# A nanobody against a DUF2089 protein, one variant at a time

A phenylalanine is the only aromatic residue in the mostly helical site we are looking at, where it sits among small, aliphatic and charged neighbors. The target is a bacterial DUF2089 domain-containing protein, and the binder is a nanobody. All structures and binding outcomes here are computed predictions, not measurements.

Target sequence: MARFVVRCPSCDGELRATRLGCQSCGTNLDGQFEIPALLQLSPDDLAFVTAFVRSSGSLKAMAQVLQISYPTVRNRLDEIIGRLDALEQGIARRRHEILDALEKGRLSAKEAEEALRKVGL

Starting nanobody: EVQLVESGGGVVQPGGSLRLSCAASGSIFGLYDVAWYRQAPGKQRELVALIKSDGSTKSADSVKGRFTISRVNAKDTVYLQMNSLRPEDTALYYCYMLLNYAGLIADYWGQGTLVTVSS

Predicted starting complex, target first:
Amino acid sequence: MARFVVRCPSCDGELRATRLGCQSCGTNLDGQFEIPALLQLSPDDLAFVTAFVRSSGSLKAMAQVLQISYPTVRNRLDEIIGRLDALEQGIARRRHEILDALEKGRLSAKEAEEALRKVGL
Amino acid sequence: EVQLVESGGGVVQPGGSLRLSCAASGSIFGLYDVAWYRQAPGKQRELVALIKSDGSTKSADSVKGRFTISRVNAKDTVYLQMNSLRPEDTALYYCYMLLNYAGLIADYWGQGTLVTVSS
């Protein structure tokens, strides 16, 4: 079974989802589909988030289940929050750069529209 | 970033003992299965022992009764106690971590620690 990846295994570039297939009826949806920031986290981070949700947001319960200290769980949560914020800031920065290029005449309105669509906001 | 550092390798006489350690960083250690693999010169890498996230263990037949794998999640560390060592146990021993949790899959390899059993 192939694992889901968000970075190109050949060049480490960002991947975009361009096709979704229905397993029941075979319908394919082609386009540029946004990958939510949460799904761009590493498998390690996603496993932490999943365990956090399964613990009903109790860091104490999570620390007990994972047999680690509460400060360790707290610090890891803060690190993940920071990574999510950075991912969202990166998307916002790319959006700002496209709009700036349009304002300065470096891109046409059509080119800017296409570029903004590719950012996937 | 998840990193694995093995230690405890060395030169030992037949019948001797060694304890290997694998220390992990950058992960939620308690969610991982951890294994020791070994590779002797000219041979393929083979599983030695596995300890699952739930604490259950499995060992290769060739080391059963002689090697014991254990884990201390609070220290992010897995140990391989190797007793009654034989010359055929000479190999580069690798730590391997596998995340298989809630449909999430990731794996990591250490750089290895050399064990030499010689008379």
């Amino acid at each position: 079974m192939a694992r889901f990846v968000v970075r190109c295994p050949s060049c480490d570039g960002e991947l975009r989802a361009t096709r979704l297939g229905c397993q029941s009826c075979g319908t394919n949806l082609d386009g540029q589909f946004e990958i939510p920031a949460l799904l761009q986290l590493s498998p390690d981070d996603l496993a932490f988030v999943t365990a956090f949700v399964r613990s009903s947001g109790s860091l104490k319960a999570m620390a007990q289940v994972l047999q680690i200290s509460y400060p360790t769980v707290r610090n890891r949560l803060d690190e993940i929050i920071g990574r999510l914020d950075a991912l969202e800031q990166g998307i916002a920065r790319r959006r700002h750069e496209i709009l700036d290029a349009l304002e300065k005449g470096r891109l046409s309105a059509k080119e800017a529209e296409e570029a903004l669509r590719k950012v996937g906001l | 970033e998840v990193q694995l550092v093995e230690s405890g390798g060395g030169v030992v006489q037949p019948g001797g003992s060694l304890r290997l350690s694998c220390a992990a960083s950058g992960s939620i250690f308690g969610l991982y299965d951890v294994a020791w693999y070994r590779q002797a010169p000219g041979k393929q890498r083979e599983l030695v022992a596995l300890i699952k996230s739930d604490g259950s263990t499995k060992s290769a037949d060739s080391v059963k009764g002689r090697f014991t794998i254990s884990r201390v999640n609070a220290k992010d560390t897995v140990y391989l106690q190797m007793n009654s060592l034989r010359p055929e146990d000479t190999a580069l021993y690798y730590c391997y971590m596998l995340l298989n949790y809630a449909g999430l899959i990731a794996d990591y390899w250490g750089q290895g620690t050399l064990v030499t059993v010689s008379s």

Numbering runs sequentially along each chain, with no antibody scheme. Each variant is built on the best design so far, the current lead, and compared with it.

## Where CDR1 and CDR3 meet the helices

What does Y101I do in the nanobody's CDR3 loop, where Tyr101 lies across the target's Ala47, Thr50, Ala51 and Arg54 and hydrogen-bonds to that arginine? The variant is predicted to bind more weakly, and its position on the target is uncertain. Isoleucine has no hydroxyl to offer and probably cannot cover the same stretch of helix.

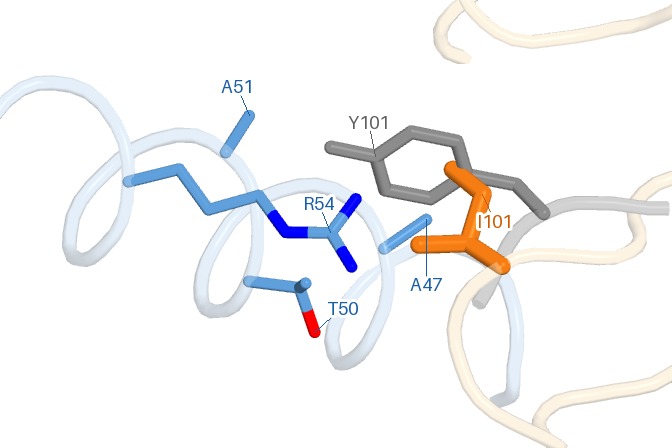
Y101I, with the old side chain in gray, the new one in orange and target residues Ala47, Thr50, Ala51 and Arg54 in blue. Throughout, dashed lines are the polar contacts of just the one model drawn; only those that persist from model to model count as bonds in the text.

In CDR1, Ile28 rests against the target's Phe48 and Leu66, so how does I28Q fare? It is inferior by the score, with no reliable binding geometry. A polar amide likely gives up water here without finding a good partner among these hydrophobic side chains.

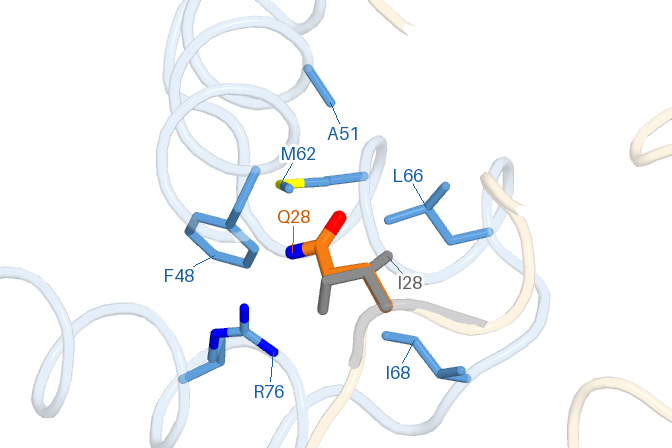
I28Q laid onto the earlier design's pose, near target Phe48, Met62, Leu66 and Ile68.

What about G26T/L104K, which replaces a glycine that grazes the target's Arg76 and a leucine that leans on its Leu46 and Ala47? The pair is predicted to destabilize the complex, and no clear arrangement emerges. A charged lysine may suit that nonpolar surface poorly, though the threonine could also be responsible.

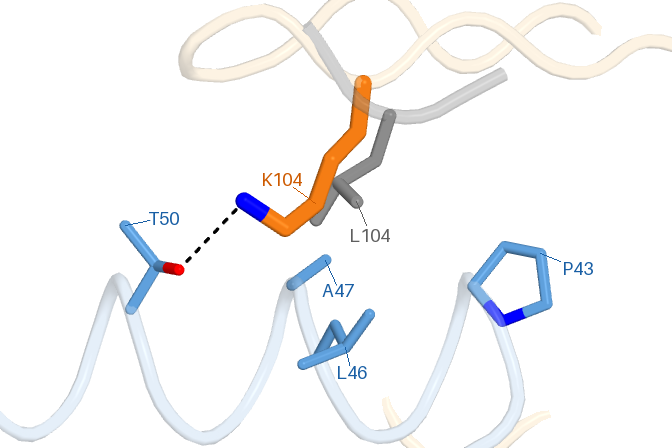
L104K beside target Pro43, Leu46, Ala47 and Thr50.

How does L31I/L99P compare, given that both leucines touch the target's Ala47, with Leu31 also reaching its Leu66 and Leu99 its Pro43? This variant is far inferior by the score and cannot be placed with confidence. Proline may distort CDR3, and isoleucine's branching may fit CDR1 badly, but the effects cannot be separated.

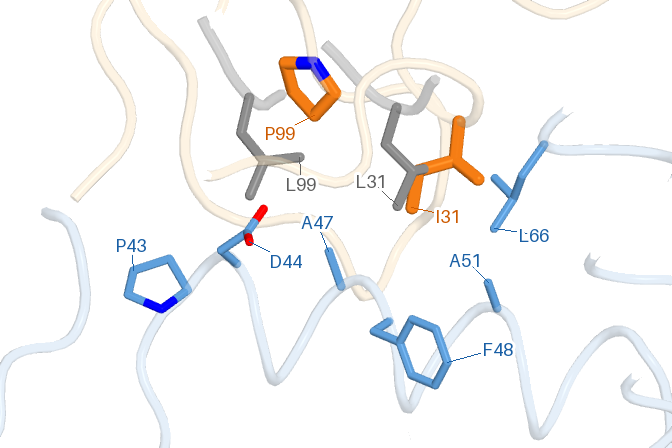
L31I/L99P with target Pro43, Ala47, Phe48 and Leu66.

What happens with L104Y, which puts a ring where leucine meets the target's Leu46 and Ala47? The variant is predicted to bind more tightly and becomes the current lead. Tyr104 keeps those contacts and extends to the target's Thr50, forming a hydrogen bond that plausibly contributes to the gain. CDR1 adjusts too: Ser27 gains contact with target Arg76 and Ile28 with target Asp44, while Leu31 leaves target Ala47.

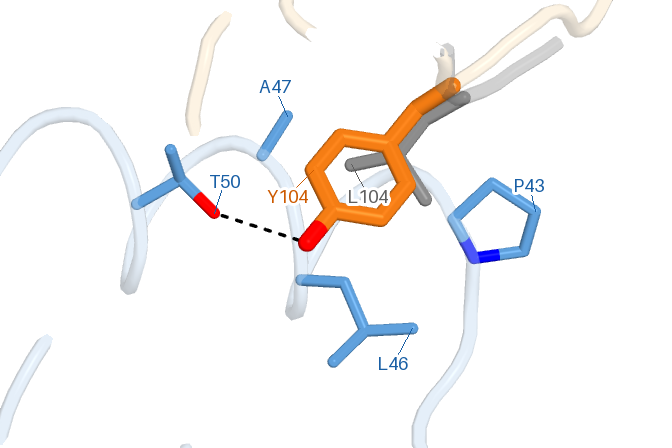
L104Y against target Pro43, Leu46, Ala47 and Thr50.

## Around the target's Asp44 and Arg76

The nanobody's Tyr32 hydrogen-bonds to the target's Asp44, so what follows when Y32G removes its side chain? Predicted binding weakens. Gly32 makes no lasting contact, and new interactions from Ser27 to target Asp44 and Phe48, and from Leu99 to Asp44, apparently do not compensate.

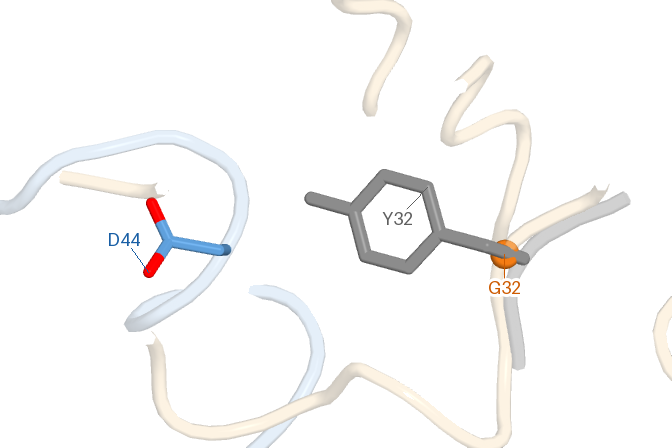
Y32G next to target Asp44.

How does S27D affect a serine that hydrogen-bonds to the target's Asp44, touches its Arg76 and also bonds to both through the backbone? The result is inferior by the score. Asp27 contacts the target's Thr72 and forms a salt bridge with Arg76, but the serine's hydrogen bonds disappear, as does the bridge from the nanobody's own Asp76 to that arginine. The substitution seems merely to trade salt bridges while bringing a negative charge close to the target's Glu79.

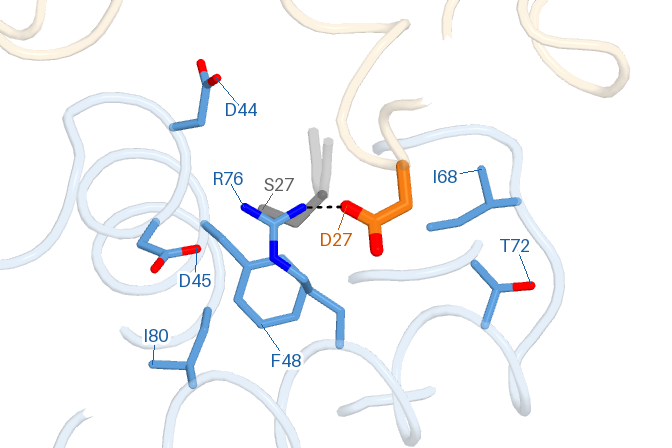
S27D among target Asp44, Asp45, Thr72 and Arg76.

## The nonpolar surface from Pro43 to Leu66

What does Y101V make of the tyrosine's footprint, which runs from the target's Ala47 to Arg54? It is predicted to destabilize the complex, leaving the docking uncertain. Like isoleucine, valine probably lacks the reach, and its side chain cannot hydrogen-bond to the arginine.

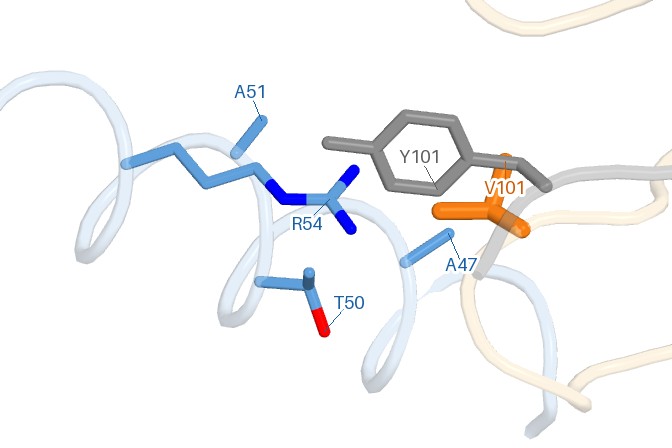
Y101V facing target Ala47, Thr50, Ala51 and Arg54.

With Ile28 now touching the target's Asp44, Ala47, Phe48 and Leu66, what is the effect of I28R? The variant is predicted to bind much more weakly, and no dependable complex results. Although arginine could in principle pair with the aspartate, fitting a long, charged side chain against the hydrophobic patch probably costs more.

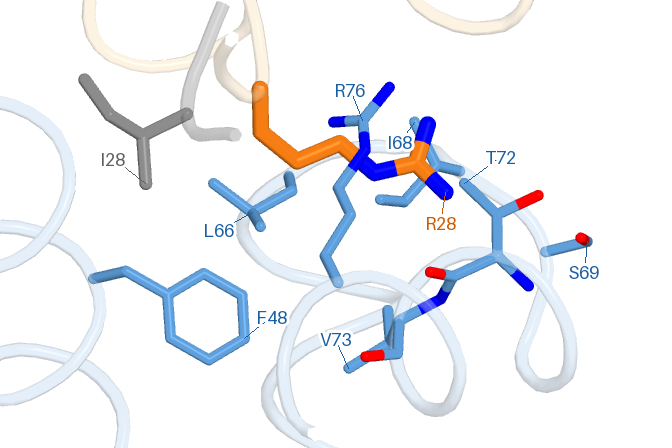
I28R laid onto the earlier design's pose, near target Phe48, Leu66, Ile68 and Arg76.

And A106W, which enlarges a CDR3 alanine seated on the target's Pro43? By the score it is inferior, and its contacts cannot be trusted. The likely difficulty is that an indole ring needs far more room than a methyl group.

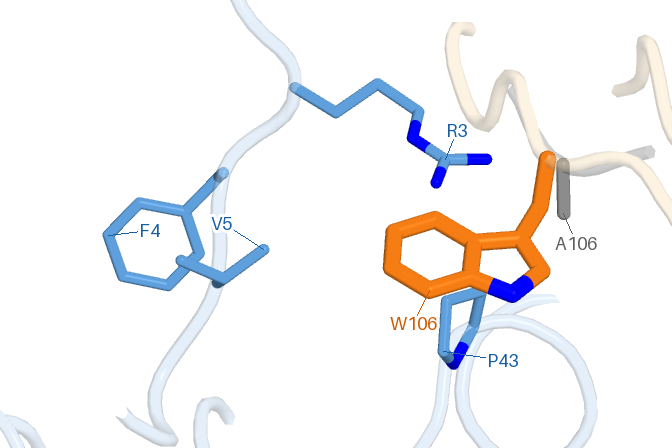
A106W with target Arg3, Phe4, Val5 and Pro43.

## The CDR1 glycines

Gly26 only skims the target's Asp44 and Arg76, so does G26A make a difference? It is predicted to stabilize the complex and joins Tyr104 in the current lead. Ala26 itself still makes little contact, but neighboring Ser27 gains a hydrogen bond to target Asp45 and shifts its packing from target Arg76 to Phe48. Alanine may act indirectly, by restricting a flexible loop to a useful shape.

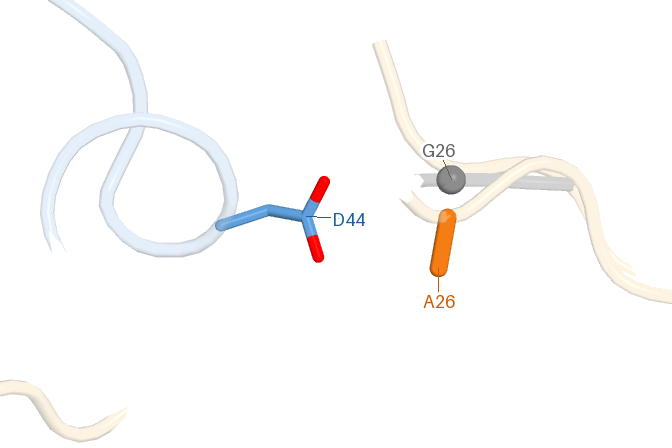
G26A near target Asp44.

What does the same exchange do in G30A, at a glycine just brushing the target's Leu66? Predicted binding is essentially unchanged, so the current lead keeps Gly30. The new methyl group does settle against the leucine, but the contact seems to add little.

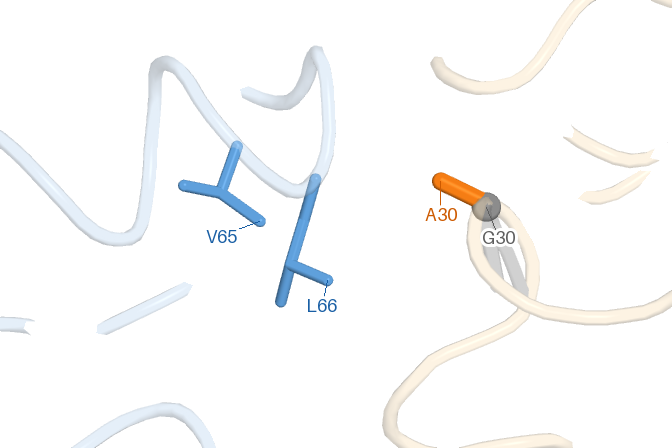
G30A beside target Val65 and Leu66.

## Across both loops

Tyr32 touches and hydrogen-bonds to the target's Asp44, while Asp107 forms a salt bridge with its Arg3, so what comes of Y32H/D107Q? The variant is far inferior by the score, with no well-defined placement. Histidine may fall short of the aspartate, and neutral glutamine cannot keep the salt bridge. Either or both could explain the drop.

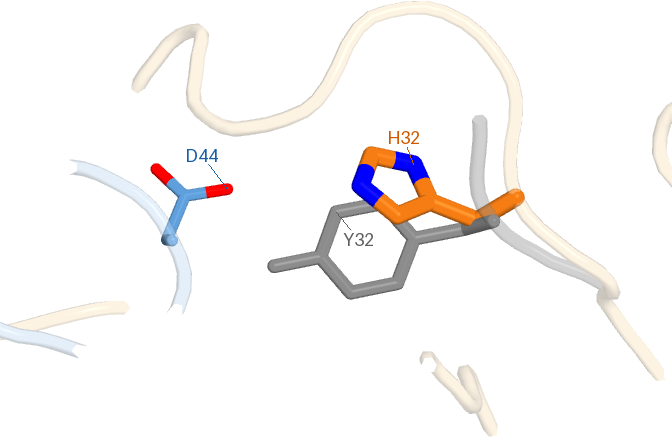
Y32H laid onto the earlier design's pose, beside target Asp44.

How about I28V/Y104I, which shortens the isoleucine on the target's Ala47, Phe48 and Leu66 and replaces the tyrosine on its Leu46, Ala47 and Thr50? The pair is superior by the score, and both substitutions enter the current lead. Val28 retains the hydrophobic contacts and adds packing and a backbone hydrogen bond to target Asp44. Ile104 gives up target Thr50, hydrogen bond included, but picks up Pro43, and the nanobody's framework Asn73 now meets target Gln67. Smaller nonpolar side chains may let the loops sit closer, though neither substitution can be credited alone.

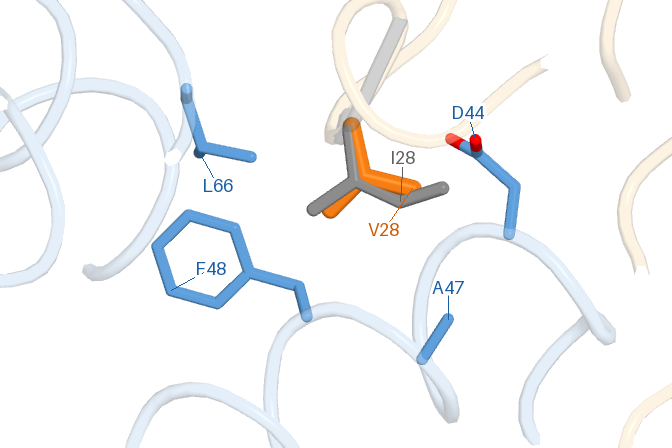
I28V with target Asp44, Ala47, Phe48 and Leu66.

What if V28H replaces that valine amid the target's Asp44, Ala47, Phe48 and Leu66? The substitution is predicted to destabilize the complex greatly, and the binding mode becomes unclear. Together with glutamine and arginine, histidine suggests that this spot disfavors larger, polar side chains.

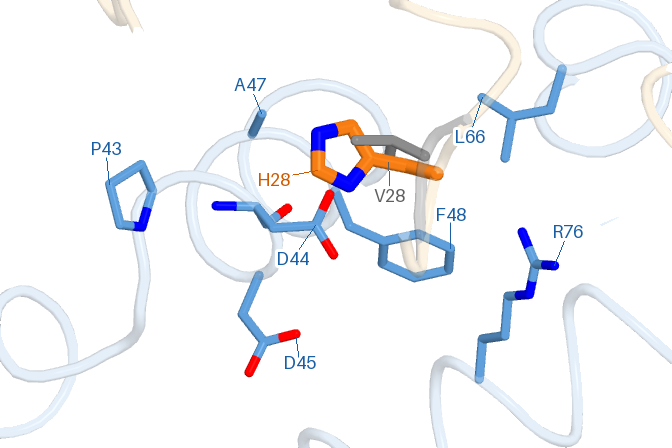
V28H surrounded by target Asp44, Ala47, Phe48 and Leu66.

How does L31R play out where the nanobody's Leu31 rests on the target's Leu66? Much weaker binding is predicted, without a credible docked structure. Arginine probably disrupts the leucine pairing and puts a charge where it has no partner.

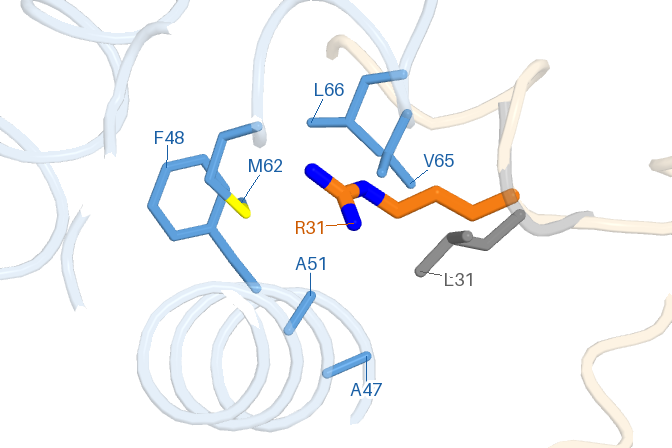
L31R laid onto the earlier design's pose, near target Phe48, Met62, Val65 and Leu66.

What does Y101L do at the tyrosine spanning the target's Ala47, Thr50, Ala51 and Arg54? It is inferior to the current lead by the score. Leu101 still touches Ala47 and Thr50 but loses Ala51 and Arg54, supporting the idea that tyrosine's reach and hydrogen bond matter. CDR1 also loosens: Ala26 loses a backbone hydrogen bond to target Arg76, and Ser27 lets go of target Asp45 and Phe48.

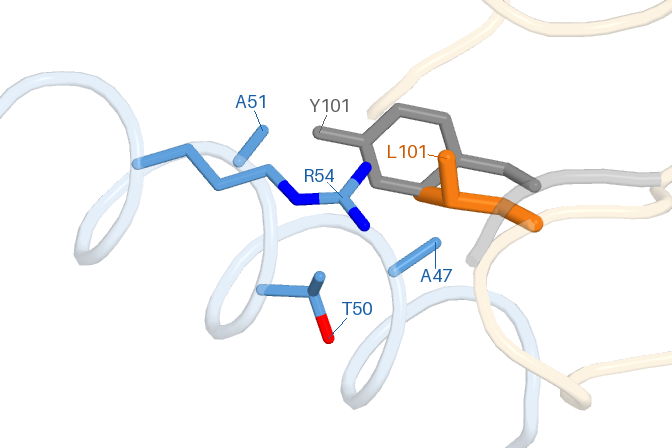
Y101L opposite target Ala47, Thr50, Ala51 and Arg54.

What happens when Y32K offers a positive charge in place of the tyrosine that touches and hydrogen-bonds to the target's Asp44? The variant is predicted to bind far more weakly, and its placement is too uncertain to show a salt bridge. Flexible lysine presumably cannot reproduce a rigid ring holding a hydroxyl in position, a reading that also fits the glycine and histidine variants.

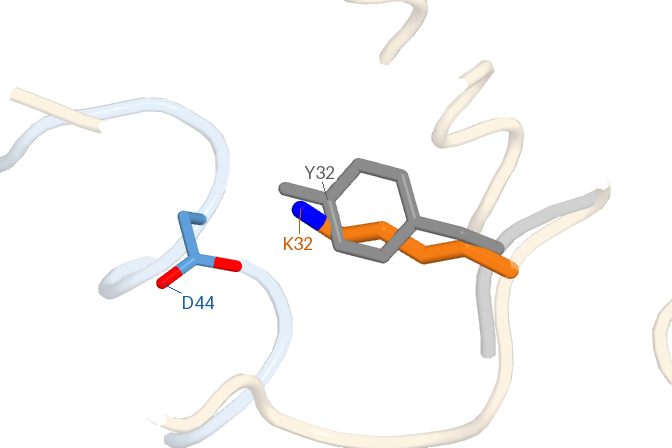
Y32K laid onto the earlier design's pose, next to target Asp44.

## What this target wants from a binder

The best design overall carries G26A/I28V/L104I relative to the start. It is far superior to the starting nanobody by the score, and its interface is predicted with moderate confidence.

Final nanobody: EVQLVESGGGVVQPGGSLRLSCAASASVFGLYDVAWYRQAPGKQRELVALIKSDGSTKSADSVKGRFTISRVNAKDTVYLQMNSLRPEDTALYYCYMLLNYAGIIADYWGQGTLVTVSS

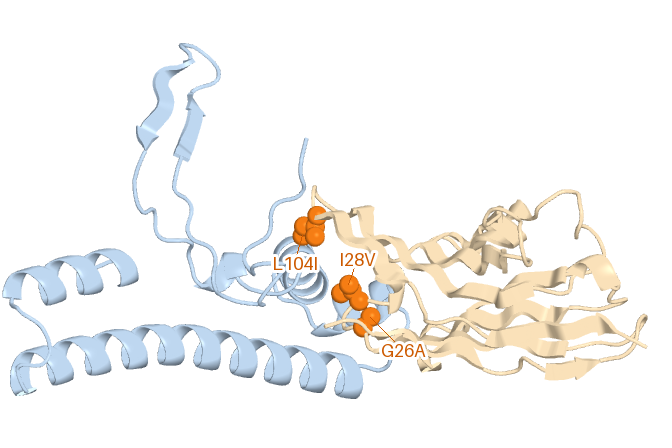
The final complex, with the target in pale blue, the nanobody in pale orange and side chains that differ from the start as orange spheres.

The predictions favor compact hydrophobic side chains at the center of the interface. In CDR1, Val28 covers the target's Phe48 and joins Leu31 on its Leu66. In CDR3, Leu99, Ile104 and a small Ala106 share the surface around the target's Pro43 and Ala47. Position 104 has some latitude, since tyrosine also does well there.

Around that center, the predictions favor precisely placed polar groups: Tyr32 for the target's Asp44, Tyr101 for its Arg54, and Ser27 for its Asp44 and Asp45, apparently helped by alanine at position 26. The nanobody's Asp76 and Asp107 form modelled salt bridges with the target's Arg76 and Arg3, respectively, though neither is tested alone.

The substitutions to avoid, on these predictions, are larger polar residues at position 28, arginine at 31, tryptophan at 106 and aliphatic stand-ins for Tyr101. A complementary charge is also no substitute for the existing hydrogen bonds at positions 27 and 32.